# A nanobody against phosphoglycerate mutase

The target was a phosphoglycerate mutase from Eubacteriales, possibly a single domain of the protein. Its site combined several loops and helices with a strand, offering both charged and aromatic side chains.

Target sequence: MKVIFIRHGEPNYTPCDERGFIGHGRALAPLSELGIVQAEKVALNSILSKSEIIVSSPYPRALQTAAIISRETGIKLNVEMDLREWEPDKTFQFKSSEEADTLYQDFCNCKGIYPKDEKRNWEEIDEIIDRINPVIHFYYKERYEKIIVVAHGGIIRRFTGEAKVQYCTPYSINYCGSFECFKWID

Starting nanobody: QVQLQESGGGLVQAGGSLKLSCTASGLFEDPDVSGWFRQIARKKREFVASISWSGGSKNYLDSVKGRFIISRDDAKNTLYLQMNSLKPEDTAVYYCAAADDDFFPRSSSLYTYWGQGTQVTVSS

Backbone model:
């Protein structure tokens, strides 16, 4: 099965930031005007030809990108909760920008892997891989030959190895029942 | 190789203004986020301001909000920080930075590319 990974277009965080939306409230951000144009442009890319389904993260920035691609191509759109971005707090309870920054710094300092005999609230890299693989495998078992996956930089780099994942840039990978996945990328 | 270069630092009286510039060279075209950080003595770098690629999303440290203005000129590949109503507490080395990701723009860990820094000194 061919998988086309696409990162969402540029988000507009200003409405969230001005209202003091913290933690997961910042995920409500829509696409910017540029983000909409980026999604419209990638929808015309010939690499998407003969794709059978678009599978999107539920986050508005990803889902809006996927909806634009679906409108321009006529390809059916499904939402998959487990395509969501890296989770800074698996309890969904962090309450400040300072707390979120601390969680992200710890994730980076640990290179995405818990220290021996320690636990954290942030999602490990292996936990990301473990929730994405079943989603892709479902479409593989359903006999899809080509799918589009609209997701996030923290997700896509685990499967592509790209240090920089550009907005609305397609990356094609063959899925033969498993992926070669990437740990921490410097 | 991406190289960031700050300019426009110097000595200024309290209440004065400075405009910092940061130019990028190399194969660095489209950062998700660009920002300014500052460092006082041997402390960790403090977030000052960030801007998204399109300029549609801006963030400021609370103590500089309304005094500092971050902007960019895409044609010149230049990031700016207009600093108005400067206070002695704003005295620091100012760094420009750029990130290939858009997670937490206030976190210094987001930023992959850093400039050399420019000194800003605000006298009483």
């Amino acid at each position: 099965m061919k998988v086309i990974f696409i990162r969402h277009g540029e988000p507009n965080y200003t409405p969230c930031d001005e209202r003091g939306f913290i933690g997961h409230g910042r995920a409500l951000a829509p696409l910017s005007e540029l983000g909409i144009v980026q999604a419209e442009k990638v929808a015309l890319n010939s690499i998407l030809s003969k794709s059978e389904i678009i599978v999107s993260s539920p986050y508005p920035r990803a889902l809006q990108t996927a909806a634009i691609i679906s409108r321009e191509t006529g390809i059916k759109l499904n939402v998959e909760m487990d395509l969501r971005e890296w989770e800074p707090d698996k309890t969904f309870q962090f309450k400040s920008s300072e707390e979120a920054d601390t969680l992200y710094q710890d994730f980076c300092n640990c290179k995405g892997i818990y220290p021996k005999d320690e636990k954290r609230n942030w999602e490990e890299i292996d936990e990301i891989i473990d929730r994405i693989n079943p989603v892709i495998h479902f479409y593989y078992k359903e006999r899809y030959e080509k799918i589009i996956v609209v997701a996030h930089g923290g997700i896509i780099r685990r499967f592509t190895g790209e240090a920089k994942v550009q907005y609305c840039t397609p990356y094609s990978i063959n899925y033969c029942g498993s992926f070669e996945c990437f740990k921490w990328i410097d | 190789q991406v190289q960031l270069q700050e300019s426009g630092g110097g000595l200024v009286q309290a209440g004065g203004s400075l405009k910092l510039s940061c130019t990028a060279s190399g194969l660095f075209e489209d950062p998700d986020v660009s920002g300014w950080f500052r460092q006082i003595a041997r402390k960790k770098r403090e977030f000052v301001a960030s801007i998204s690629w399109s300029g549609g999303s801006k963030n400021y440290l609370d103590s500089v909000k309304g005094r500092f203005i971050i902007s960019r000129d895409d044609a010149k590949n230049t990031l700016y920080l207009q600093m108005n109503s400067l206070k002695p507490e704003d005295t620091a080395v100012y760094y420009c930075a750029a990130a290939d990701d858009d997670f937490f723009p206030r976190s210094s860990s987001l930023y992959t590319y850093w400039g050399q820094g420019t000194q800003v000194t605000v006298s009483s």

All structures and changes in binding described here were computed, and none was checked by measurement. Numbering runs sequentially along each chain, not by an antibody scheme. Swaps always refer to the binder, and each variant was built on and compared with the template, the best design so far.

## Polar contacts of CDR1 and CDR3

D102->S + S107->A was predicted to diminish binding. In CDR3, binder D102 had formed a salt bridge with target R7, lain against Y13 and hydrogen-bonded to Y167, while binder S107 had hydrogen-bonded to target D101. The variant could not be placed reliably, but losing a charge and a hydroxyl plausibly weakened both attachments.

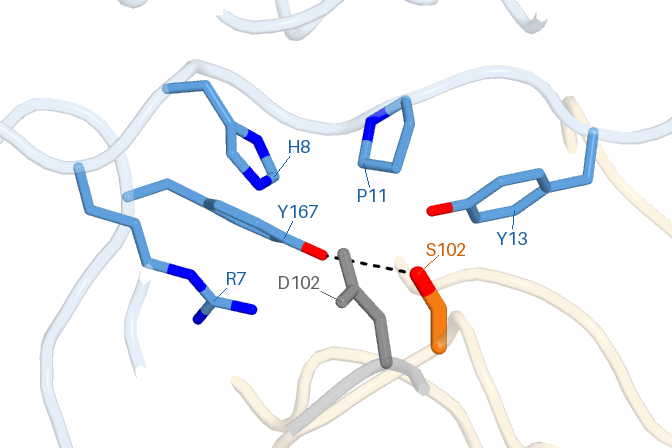
D102->S near target R7, Y13 and Y167, with the old side chain gray, the new one orange and target residues blue. Only one of the repeated predictions is pictured each time, with dashes for its possible hydrogen bonds; the description keeps to bonds found in a majority of the models.

D30->S + N59->Y + S109->T ranked worse. The backbone of binder D30, in CDR1, had bonded to target K164. Binder N59 had only grazed the target's D17 and R26, and binder S109 had rested on its Y104 and Q105. With no trustworthy pose, the contacts could not explain the loss.

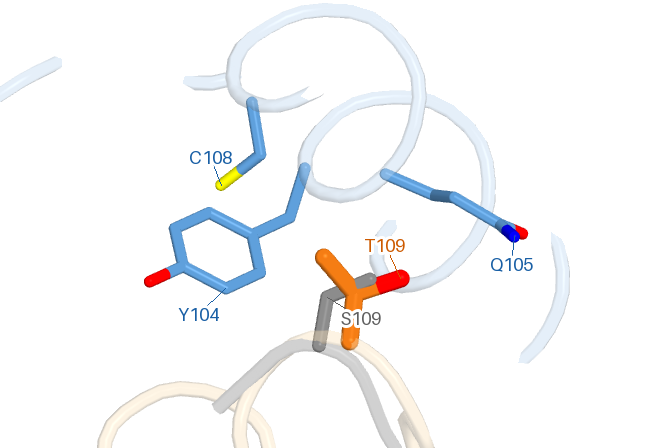
S109->T beside target Y104, Q105 and C108.

P31->E + D32->S + S109->R was less likely to bind, by the model. Binder P31 had scarcely reached target K164, but binder D32 had paired with target R7 and leaned on Y167. The pose became uncertain. Losing that salt bridge may have mattered, as may losing proline's rigidity or adding a long arginine.

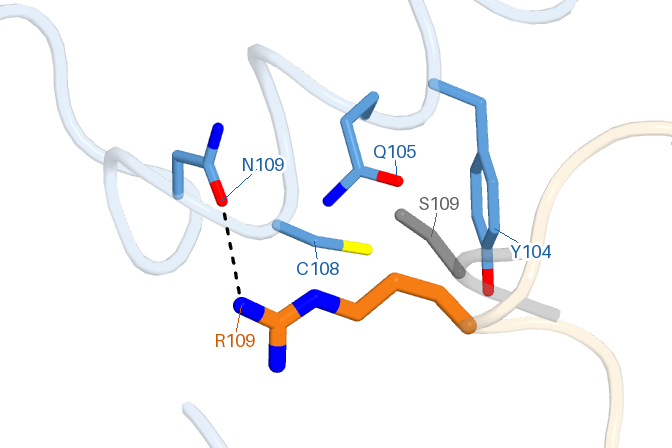
S109->R with target Y104, Q105, C108 and N109.

D102->Y + L110->V gave a predicted loss. Tyrosine could not reproduce the aspartate's charge pairing with target R7, and valine had less reach than the leucine that had touched target Y104. Either could have contributed, though no dependable pose emerged to show it.

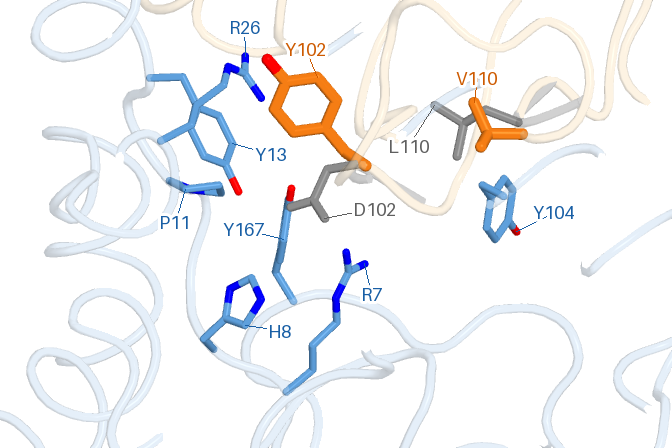
D102->Y + L110->V among target R7, Y13, R26, Y104 and Y167.

D30->Q + S52->D also ranked worse, and its placement was unresolved. Binder D30 had bonded through its backbone, which glutamine could in principle do too. Binder S52, in CDR2, had sat just within reach of target E10, so an aspartate there may have introduced repulsion between like charges.

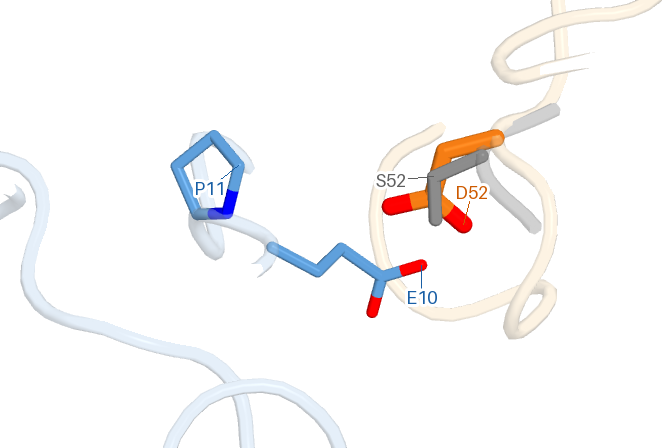
S52->D near target E10 and P11.

## The CDR3 aromatics and neighbouring CDR2

F104->I + S107->L was predicted to diminish binding. Binder F104 had nestled against target P88, A100 and Y104. Isoleucine offered no flat ring, and leucine lacked the hydroxyl that binder S107 had presented to target D101. These explanations remained tentative because the model found no convincing pose.

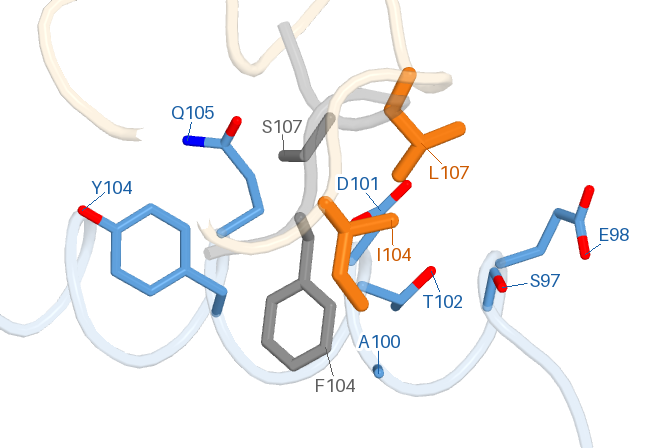
F104->I + S107->L near target S97, A100, D101 and Y104.

S57->D + F104->Y brought a large predicted gain and became the template. Binder S57 had hardly touched the target, whereas aspartate settled against its N12 and Y13, hydrogen-bonding to the backbone of Y13 and T14 and to the T14 side chain. The new tyrosine bonded to the backbone of target G23 and lay against R26, S97 and A100. Binder W53 lost its packing with target L34. Both swaps supplied hydrogen bonds to the target backbone, a plausible source of the gain, but their shares could not be separated.

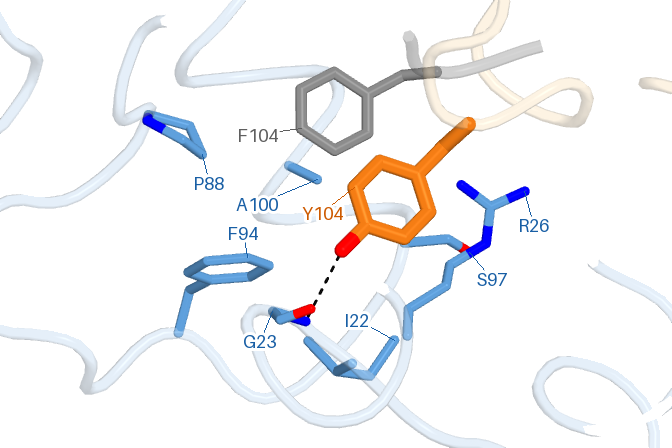
F104->Y among target G23, R26, P88, S97 and A100.

W53->R + D100->F + F103->Y ranked far better, and all three swaps were carried forward. Where tryptophan had made only glancing contact, binder R53 bonded through its backbone to target E10 and lay along Y167. Binder F100 still touched target K164, although the salt bridge was gone. Binder Y103 kept the earlier ring's contacts with target W86, P88, A100 and Y104, and added hydrogen bonds to R26, through its own backbone, and to the backbone of A100.

In CDR1, binder E29 traded a hydrogen bond to target Q166 for packing, and D30 lost its bond to target K164. The improved fit elsewhere apparently outweighed these losses.

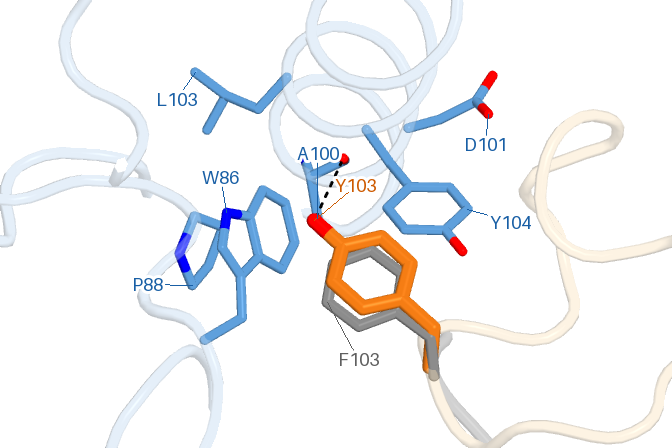
F103->Y with target W86, P88, A100 and Y104.

## CDR2 and the edges of CDR3

G56->V + R106->Q was predicted to boost binding and became the new template. Valine preserved the glycine's backbone bond to target T14 and added a side chain against target N12 and S32. Position 106, in CDR3, had little contact before or after. Filling space beside CDR2 was the more visible explanation, though removing the arginine may also have helped.

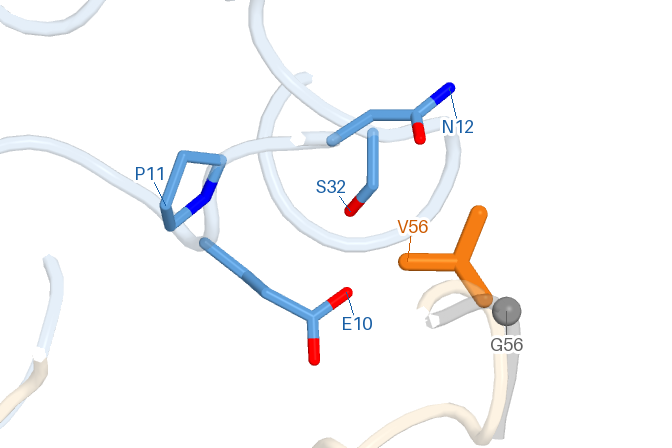
G56->V near target N12 and S32.

S54->M + S109->I produced a large predicted loss. Binder S54 had hydrogen-bonded to target E10 through both backbone and side chain while touching L34, and binder S109 had lain against target Y104 and Q105. Larger, nonpolar replacements could have crowded either spot, and methionine lacked the hydroxyl for E10. No reliable pose was available to check this.

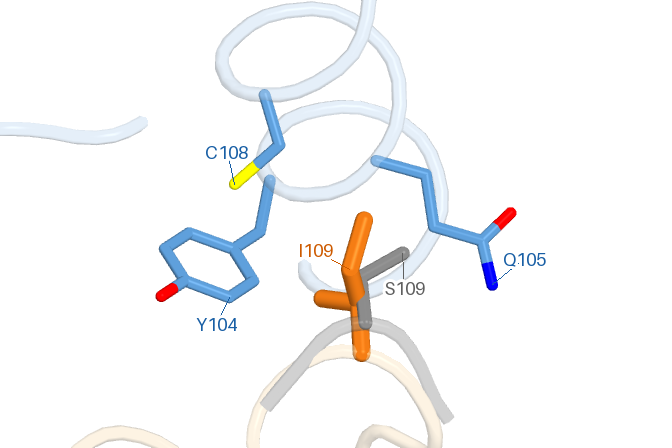
S109->I beside target Y104, Q105 and C108.

V56->I + F100->I ranked worse. Binder I56 kept contact with target N12 but lost S32 and the backbone bond to T14. Binder I100 touched target A163 and K164 and bonded to the latter through its backbone, while binder D32 gained a salt bridge to the same lysine. These additions did not compensate, perhaps because CDR2 fitted less well or the ring at 100 was missed.

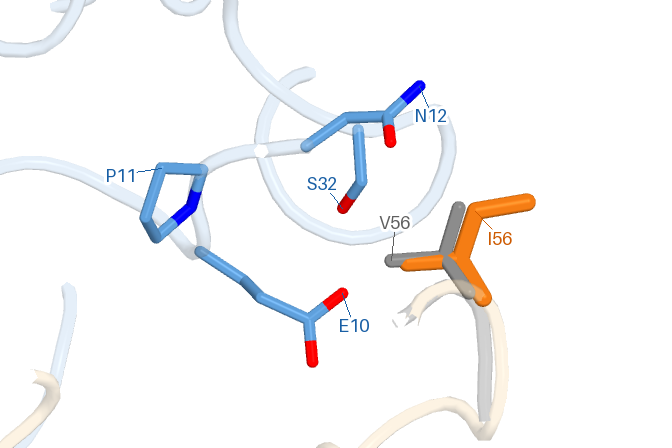
V56->I near target N12 and S32.

F100->D + Y104->F, which restored two starting residues, was far less likely to bind, by the model. Binder D100 touched target K164 without recovering the salt bridge. Binder F104 lost the bond to target G23 and shifted from R26, F94 and S97 toward P88 and target Y104. Binder Y103 moved too, giving up target A100 and Y104 for E85 and a bond to the W86 backbone. The hydroxyl at 104 may therefore have helped position both rings, although the swap at 100 could share responsibility.

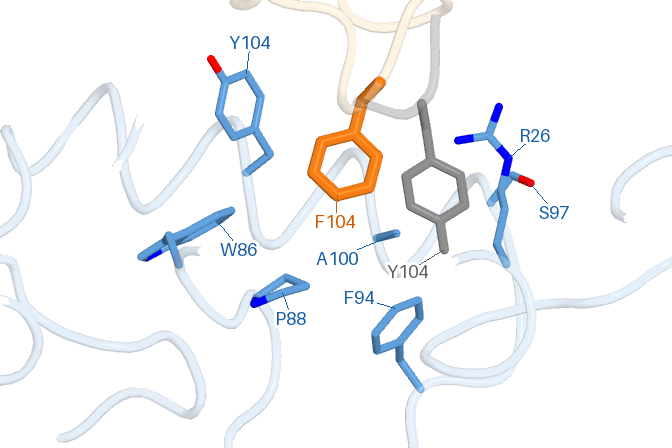
Y104->F among target R26, P88, F94, S97, A100 and Y104.

V56->Q + S109->A left predicted binding about the same, so the template stayed. Glutamine kept valine's contacts with target N12, S32 and T14 and added a hydrogen bond to the E33 backbone. Alanine touched target Y104 and Q105 as serine had. This suggested that binder position 109 needed no hydroxyl, and that an extra hydrogen bond need not bring a net benefit.

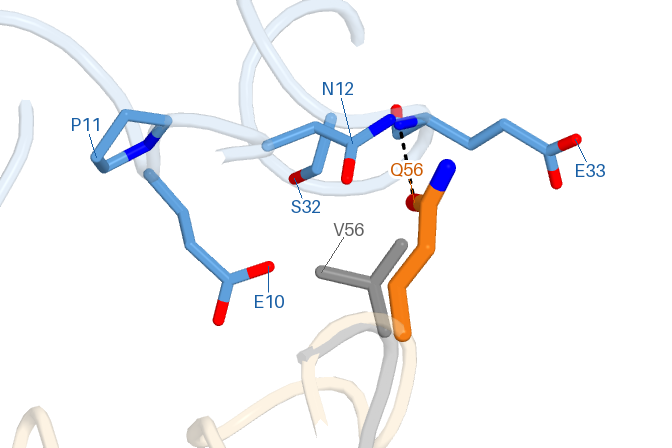
V56->Q with target N12, S32 and E33.

S54->V + V56->I ranked far worse. Binder V54 kept the backbone bond to target E10 and the contact with L34, but had no hydroxyl to donate. Binder I56 only brushed target N12, T14 and S32. Binder R53 lost its hold on target E10 and L34, and binder Y103 lost its backbone bond to target R26. The disturbance thus seemed to spread from CDR2 into CDR3.

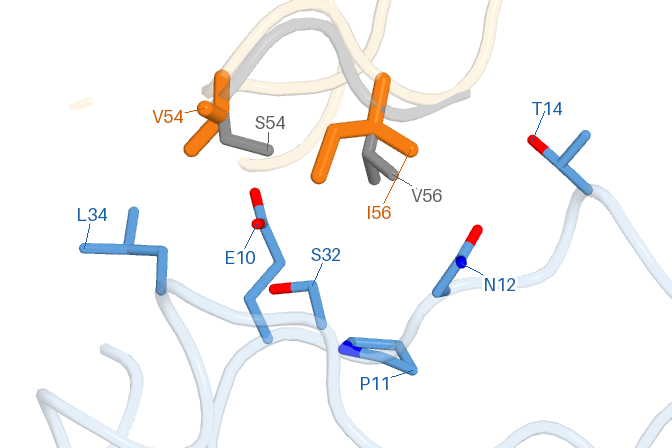
S54->V + V56->I near target E10, N12, T14, S32 and L34.

S54->Q + D102->S was predicted to diminish binding sharply. It replaced the short hydroxyl side chain serving target E10 and the carboxylate serving target R7 and Y167. Glutamine can donate hydrogen bonds but may have been too long here. The variant had no credible pose of its own, so this remained an inference.

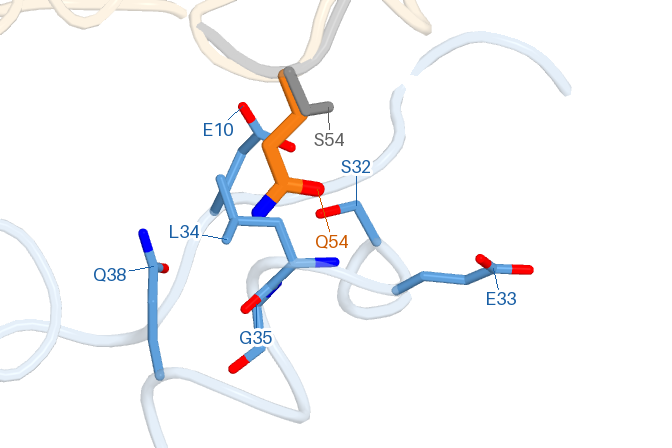
S54->Q near target E10, L34 and Q38, with the variant laid onto the template's pose.

## The whole interface

The best design carried W53->R + G56->V + S57->D + D100->F + F103->Y + F104->Y + R106->Q. It ranked far better than the start, and its interface was predicted with confidence.

Final nanobody: QVQLQESGGGLVQAGGSLKLSCTASGLFEDPDVSGWFRQIARKKREFVASISRSGVDKNYLDSVKGRFIISRDDAKNTLYLQMNSLKPEDTAVYYCAAAFDDYYPQSSSLYTYWGQGTQVTVSS

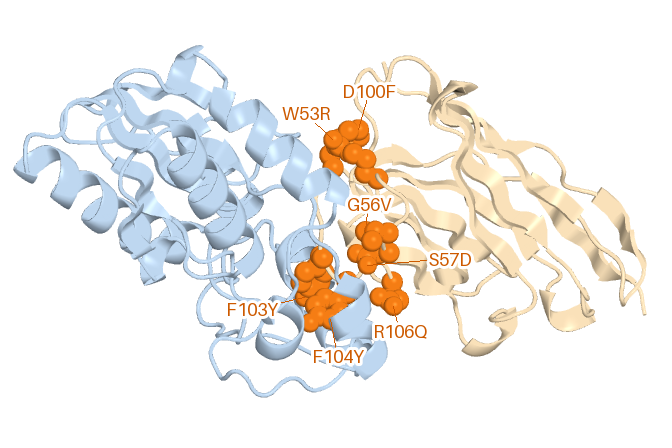
The final complex, with the target pale blue, the binder pale orange and side chains that differ from the start as orange spheres.

Every variant changed several residues, so preferences at single positions were inferred. In CDR3, the predictions favored tyrosines at binder 103 and 104, with rings against the target surface around A100 and hydrogen bonds to the backbone of A100 and G23. They also favored phenylalanine at 100 beside target K164. Binder aspartates 32, 101 and 102 paired with target R7, and binder S107 bonded to target D101.

In CDR2, the predictions favored arginine at 53 along target Y167, serine at 54 for target E10, valine or glutamine at 56 against target N12 and S32, and aspartate at 57 for the backbone of target Y13 and T14. Binder position 109 appeared to suit a small side chain, serine or alanine.

The swaps to avoid, as far as the predictions showed, were replacing binder D32, S54, D102 or S107, putting isoleucine at 56, enlarging 109, and giving up the tyrosine at 104.